Shaping a helical minibinder against an ArsR-type protein

Target, an HTH arsR-type domain-containing protein: MMQLDLVFDALASRPRRQILAYLSEVELSTSDLAERFAMTAPAISRHLSVLEKAGLVTSERRGQFVFYKLNGDNLVNTLTGYAFEVCPVGRPLKQEARALKKRTAKG

Starting binder, 63 residues: PSFLERALREIASRPTPDERFDAALRHAQQAIAAARRSGTRRDARNAKILLRELIKLLLEERQ

Backbone model:
Amino acid sequence: MMQLDLVFDALASRPRRQILAYLSEVELSTSDLAERFAMTAPAISRHLSVLEKAGLVTSERRGQFVFYKLNGDNLVNTLTGYAFEVCPVGRPLKQEARALKKRTAKG
Amino acid sequence: PSFLERALREIASRPTPDERFDAALRHAQQAIAAARRSGTRRDARNAKILLRELIKLLLEERQ
């Protein structure tokens, strides 16, 4: 299964988009999100599971609470990385690699 | 105008934030499918730019 298909499914839901927008600025627990969206904890957990399976958020246990944050600190970088994964010719071919070596020799 | 320029204009022309996001999502999906079929660097770049537009719109819809 292509990971990007999971990403598109995750983004097709307005509550999940709003959750991502909040997480772009701060790490939040399930209860923080449930309160902000006036949703039950199970409903928020289901949305977070979809986002986590899509690789858009990660979780970390801190004591008895689980906190969520954007994967990789920058949503744009996360999603654009998936674009490179789904295009096989977007990876350098040998001839294209020679051209890219000239640019990537600096880093 | 290029395909990418037309796509971005169509997204911007939608009257509501939800409509802009839905258009951006559709264009991103189409660009990804095209990149999968063609495998060209151009199609991969189009997909990348449209994904960035999608994320920009996502962040703008936060209250």
């Amino acid at each position: 299964m292509m990971q990007l298909d999971l990403v598109f499914d995750a983004l097709a839901s307005r509550p999940r988009r709003q959750i991502l927008a909040y997480l772009s600025e701060v790490e939040l627990s399930t209860s923080d999100l449930a309160e902000r969206f006036a949703m039950t904890a199970p409903a928020i957990s289901r949305h977070l599971s979809v986002l986590e399976k899509a690789g858009l958020v990660t979780s970390e246990r801190r004591g008895q609470f689980v906190f969520y944050k954007l994967n990789g600190d920058n949503l744009v970088n996360t999603l654009t990385g998936y674009a490179f994964e789904v295009c096989p010719v977007g990876r350098p071919l040998k001839q294209e690699a020679r051209a890219l070596k000239k640019r990537t020799a600096k880093g | 105008p290029s395909f990418l320029e037309r796509a971005l204009r169509e997204i911007a022309s939608r009257p509501t934030p939800d409509e802009r996001f839905d258009a951006a999502l559709r264009h991103a999906q189409q660009a990804i499918a095209a990149a999968r079929r063609s495998g060209t660097r151009r199609d991969a770049r189009n997909a990348k730019i449209l994904l960035r537009e999608l994320i920009k719109l996502l962040l703008e819809e936060r209250q």

The site is mostly helical. The binder's second helix lies across target Leu4, Phe8, Leu11 and Ala12, while its third meets Leu75, Val76, Leu79 and Ala83. Charged target residues, including Asp5, Arg14 and Arg17, accompany this nonpolar surface. All structures and binding effects here are computed, and experiments might show otherwise.

The first round swaps arginine 62 to methionine in the binder's third helix, and the variant is likely to bind far more avidly than the start. Arg62 touches target Ala21 and forms a salt bridge with Glu25. Met62 gives up the bridge and rests against target Leu20, Ala21 and Leu75, a patch that apparently prefers a flexible nonpolar chain. The swap is kept.

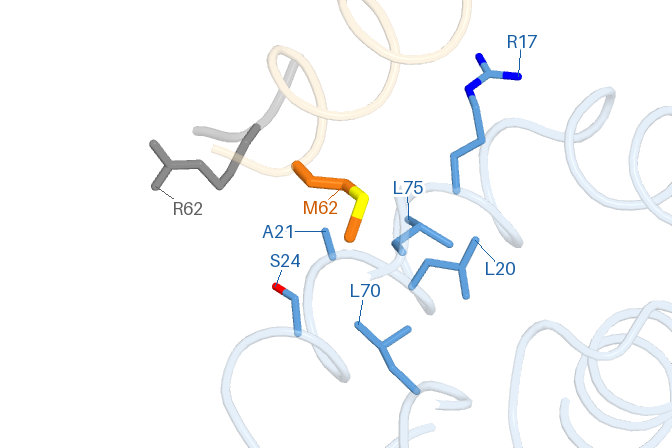
Arginine 62 (gray, overlaid on the new pose) to methionine (orange), with target Leu20, Ala21 and Leu75 in blue. The close-ups each come from a single predicted structure, whose polar contacts are dashed; the text goes by what most predictions agree on, which may be fewer bonds.

Swapping isoleucine 32 to valine, in the second helix, is predicted to make a more potent binder than the best design so far. Both side chains touch target Leu4, Phe8 and Val86, while binder Arg36 loses contact with target Met2. The smaller residue may fit more easily, though the contacts do not explain the gain. Val32 is carried forward.

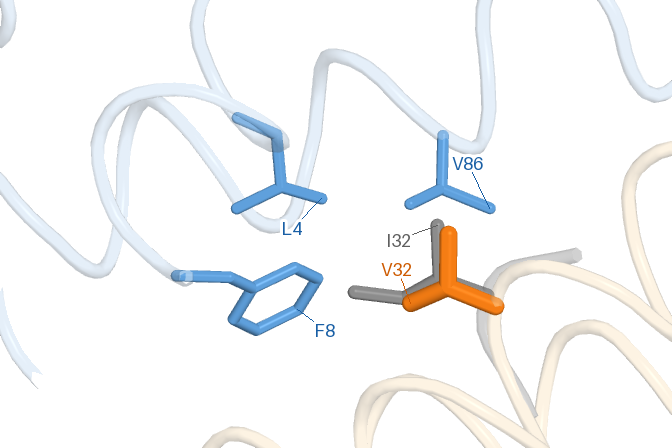
Isoleucine 32 to valine, with target Leu4, Phe8 and Val86.

With leucine 59 to phenylalanine, in the third helix, modelled engagement stays about the same. The ring meets target Val76 just as leucine does, so its bulk seems to add little. Binder Val32 trades target Val86 for Tyr82. Leu59 stays.

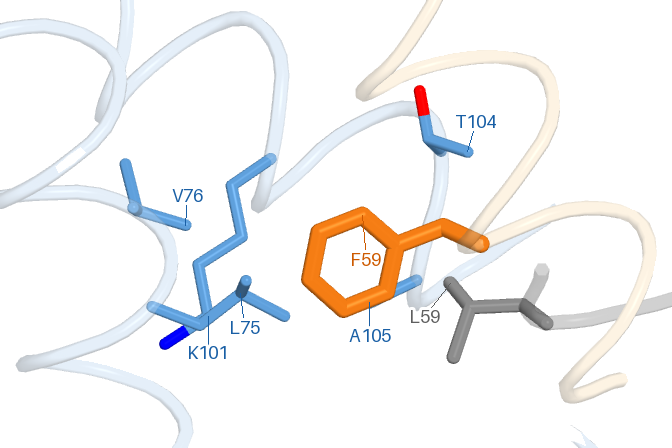
Leucine 59 to phenylalanine, with target Leu75, Val76 and Lys101.

When the second helix takes the swap of leucine 25 to phenylalanine, predicted recognition is poorer. Phe25 keeps target Phe8 and Ala12 and adds Leu11, but binder Phe21 loses Leu11, binder Leu54 loses Phe8, and binder Asp18 loses its salt bridge to target Arg17. The ring probably crowds its neighbors, and Leu25 is retained.

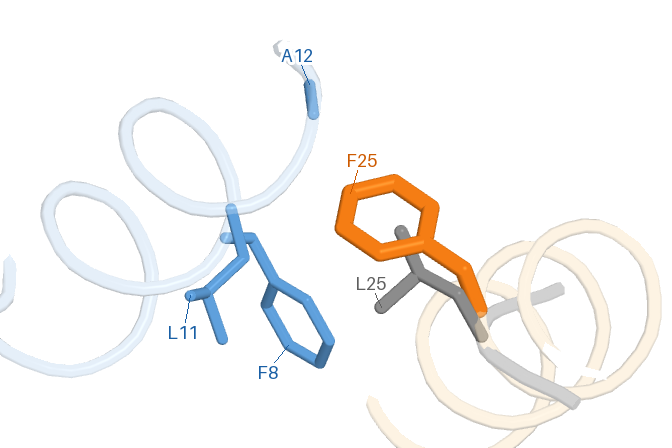
Leucine 25 to phenylalanine, with target Phe8, Leu11 and Ala12.

One helical turn along, glutamine 29 to arginine leaves expected affinity level with the best design so far. Arg29 still touches target Phe8 and adds a salt bridge to Asp9, while binder Met62 gains a backbone hydrogen bond to target Ser24. Such polar pairs may barely repay the cost of shedding water. The swap is set aside.

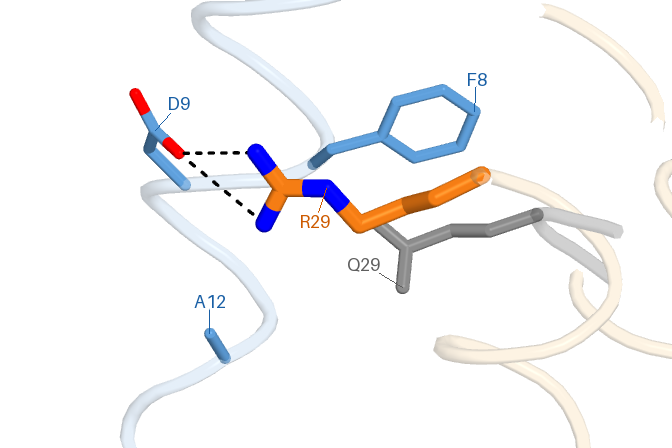
Glutamine 29 to arginine, with target Phe8, Asp9 and Ala12.

Changing leucine 58 to asparagine, in the third helix, gives a variant computed to bind far more weakly. Leu58 spans target Leu11, Arg17 and Leu75, whereas Asn58 reaches only Leu75. Binder Val32, Leu54 and Glu61 also lose contacts, although Lys48 picks up target Phe84. A short polar amide presumably cannot fill this greasy space, so Leu58 remains.

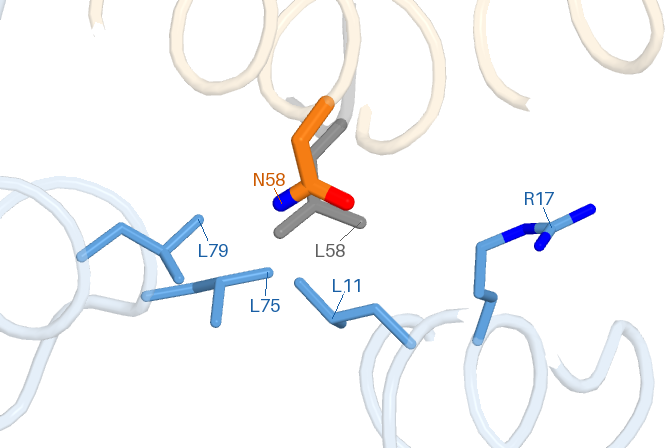
Leucine 58 to asparagine, with target Leu11, Arg17 and Leu75.

The glutamine 29 to histidine variant is expected to bind less avidly than the best design so far. Either residue touches target Phe8, and binder Arg36 even regains target Met2, so the contacts leave the decline unexplained. Perhaps a rigid ring adapts less well than flexible glutamine or arginine. Gln29 stays.

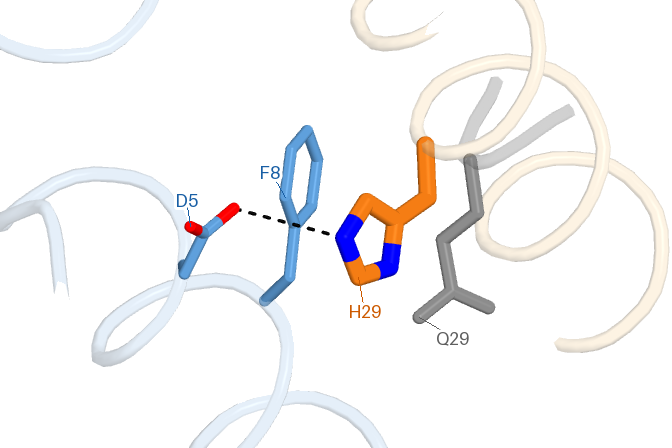
Glutamine 29 to histidine, with target Asp5 and Phe8.

Methionine 62 to tyrosine is predicted to render the binder less potent. Tyr62 holds target Leu20 and Ala21 but exchanges Leu75 for Ser24, and binder Val32 loses target Val86. Methionine may bend into this nonpolar patch in a way that a stiff ring cannot. Met62 is retained.

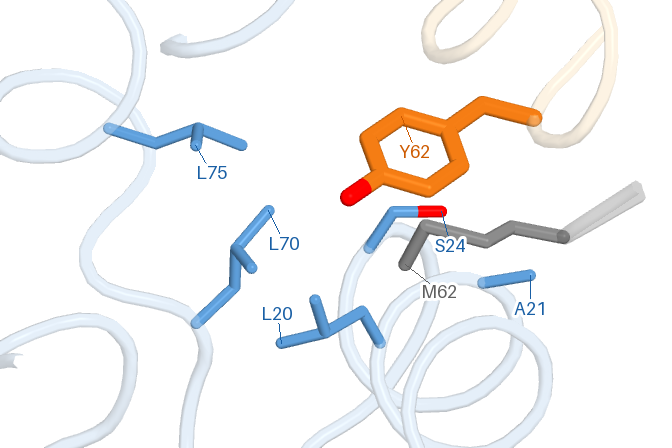
Methionine 62 to tyrosine, with target Leu20, Ala21, Ser24 and Leu75.

The next round swaps alanine 28 to leucine in the second helix, and computed engagement is essentially unchanged. Both residues touch target Phe8, but with leucine present, binder Leu51 and Leu54 lose that ring and Leu58 loses target Leu11. The extra bulk seems to replace existing packing without improving it. Ala28 stays.

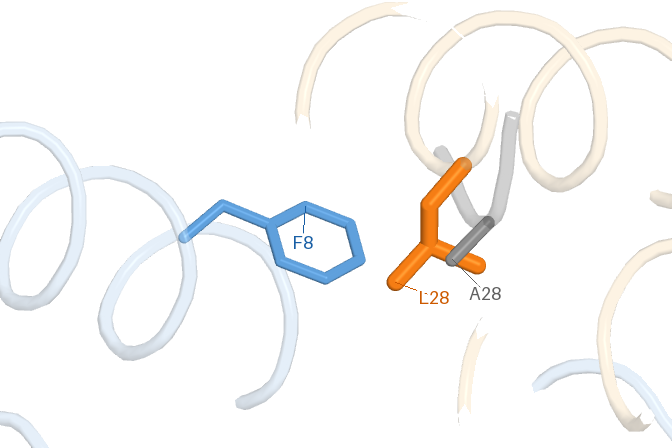
Alanine 28 to leucine, with target Phe8.

In the leucine 59 to tyrosine variant, predicted recognition is intact but no better. Tyr59 keeps leucine's contact with target Val76 and also reaches Lys101. As with phenylalanine, the position appears to tolerate a ring without rewarding it, and Leu59 remains.

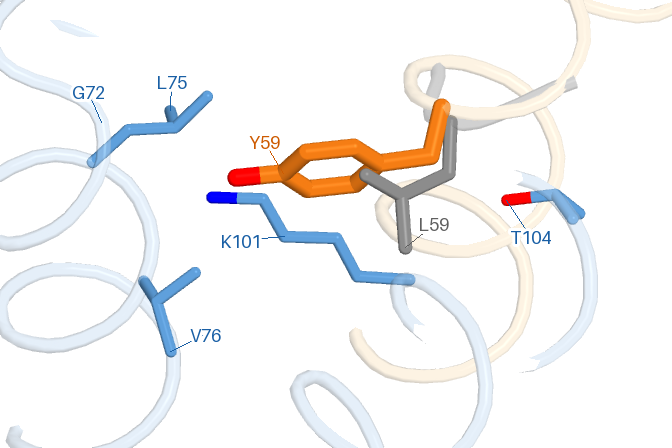
Leucine 59 to tyrosine, with the old binder overlaid on the new pose beside target Val76 and Lys101.

With aspartate 22 to glutamine, in the second helix, expected affinity rises above that of the best design so far. Asp22 forms a salt bridge with target Arg17, whereas Gln22 hydrogen bonds to the backbone of target Ala12. Elsewhere, binder Lys48 gains target Phe84, binder Asp18 loses its bridge to target Arg14, and binder Val32 leaves target Val86. A longer, neutral amide may be easier to bury here than a charge. Gln22 is adopted.

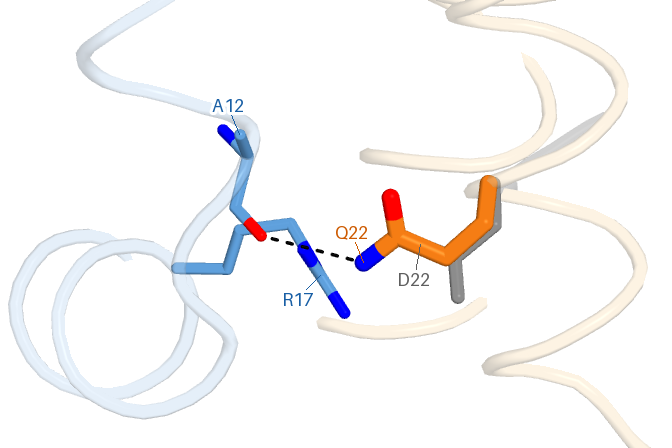
Aspartate 22 to glutamine, with target Ala12 and Arg17.

Isoleucine 55 to leucine, in the third helix, yields a variant modelled to bind more strongly. In the best design so far, Ile55 touches only target Leu79, while Leu55 reaches Val76 as well. The pose shifts, bringing binder Leu58 against target Leu75 and separating binder Lys48, Leu51 and Leu59 from target Phe84, Ala83 and Val76, respectively. Moving the side chain's branch away from the backbone may let the helix seat better. Leu55 is carried forward.

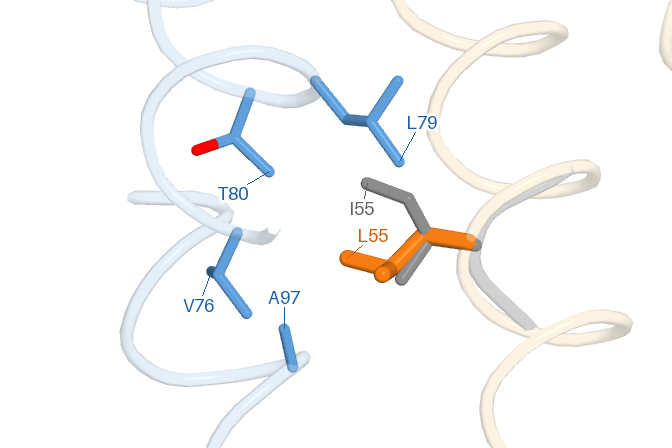
Isoleucine 55 to leucine, with the old binder overlaid on the new pose beside target Val76 and Leu79.

The arginine 52 to lysine variant is predicted to bind about as well as the best design so far. Neither side chain makes a lasting contact with the target from this third-helix position, and the charge is conserved, which probably explains the indifference. Arg52 stays.

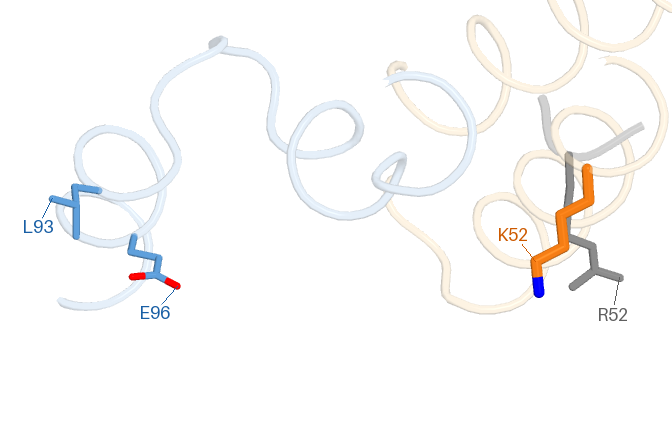
Arginine 52 to lysine, with target Leu93 and Glu96.

Phenylalanine 21 to serine, in the second helix, is expected to make the binder far less potent. Phe21 lies against target Leu11 and Arg17. The serine variant cannot be placed reliably on the target, so its contacts are unknown, but the result suggests that the ring is an anchor that a small polar group cannot replace. Phe21 is kept.

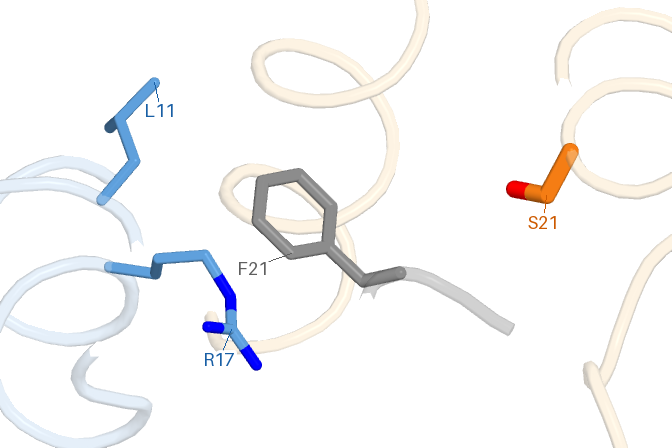
Phenylalanine 21 to serine, with the variant overlaid on the earlier pose beside target Leu11 and Arg17.

After the swap of aspartate 18 to glutamine, also in the second helix, modelled engagement holds roughly steady. Gln18 still leans on target Arg14 but lacks aspartate's salt bridge to Arg17. That bridge seems dispensable, perhaps because binder Glu61 also pairs with Arg17. Asp18 remains.

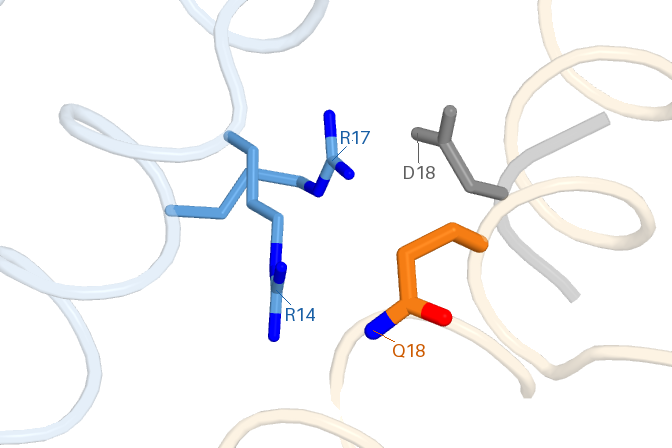
Aspartate 18 to glutamine, with target Arg14 and Arg17.

In the alanine 28 to isoleucine variant, predicted recognition is far poorer. Ile28 touches target Phe8 as alanine does, while binder Leu58 loses target Leu11 and binder Leu51 gains target Ala83. These changes hardly explain so large a drop. Since leucine is tolerated here, branching next to the backbone is a likelier cause than size alone. Ala28 is retained.

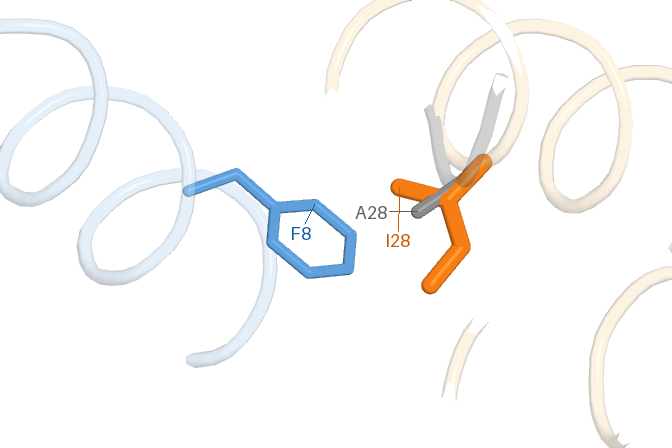
Alanine 28 to isoleucine, with target Phe8.

The best design overall combines Gln22, Val32, Leu55 and Met62. It is predicted to bind far better than the start, and its interface is modelled with confidence.

Final binder: PSFLERALREIASRPTPDERFQAALRHAQQAVAAARRSGTRRDARNAKILLRELLKLLLEEMQ

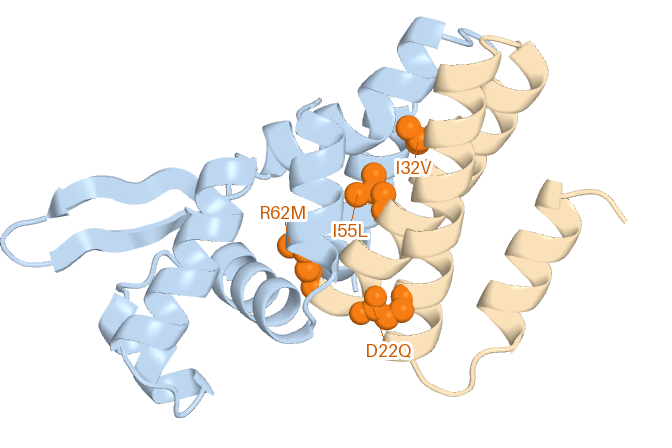
The final complex, with the target pale blue, the binder pale orange and the side chains that differ from the start as orange spheres.

Against this target, the predictions favor a closely fitted nonpolar face. Binder Phe21 and Leu58 appear to carry the interface at target Leu11 and Arg17, and both call for large hydrophobic side chains. Around target Phe8, modest sizes suit the binder: leucine at 25, alanine at 28 and valine at 32, with a flexible residue at 29. The third helix does best with leucine at 55, against target Val76 and Leu79, and methionine at 62, against target Leu20 and Ala21. At binder position 22, a neutral amide that reaches the target backbone is preferred.

Binder positions 18, 52 and 59 tolerate the swaps tried, and salt bridges alone are a poor guide to predicted affinity. The changes to avoid in the binder are small polar residues at 21 or 58, aromatic rings at 25, 29 or 62, and isoleucine at 28.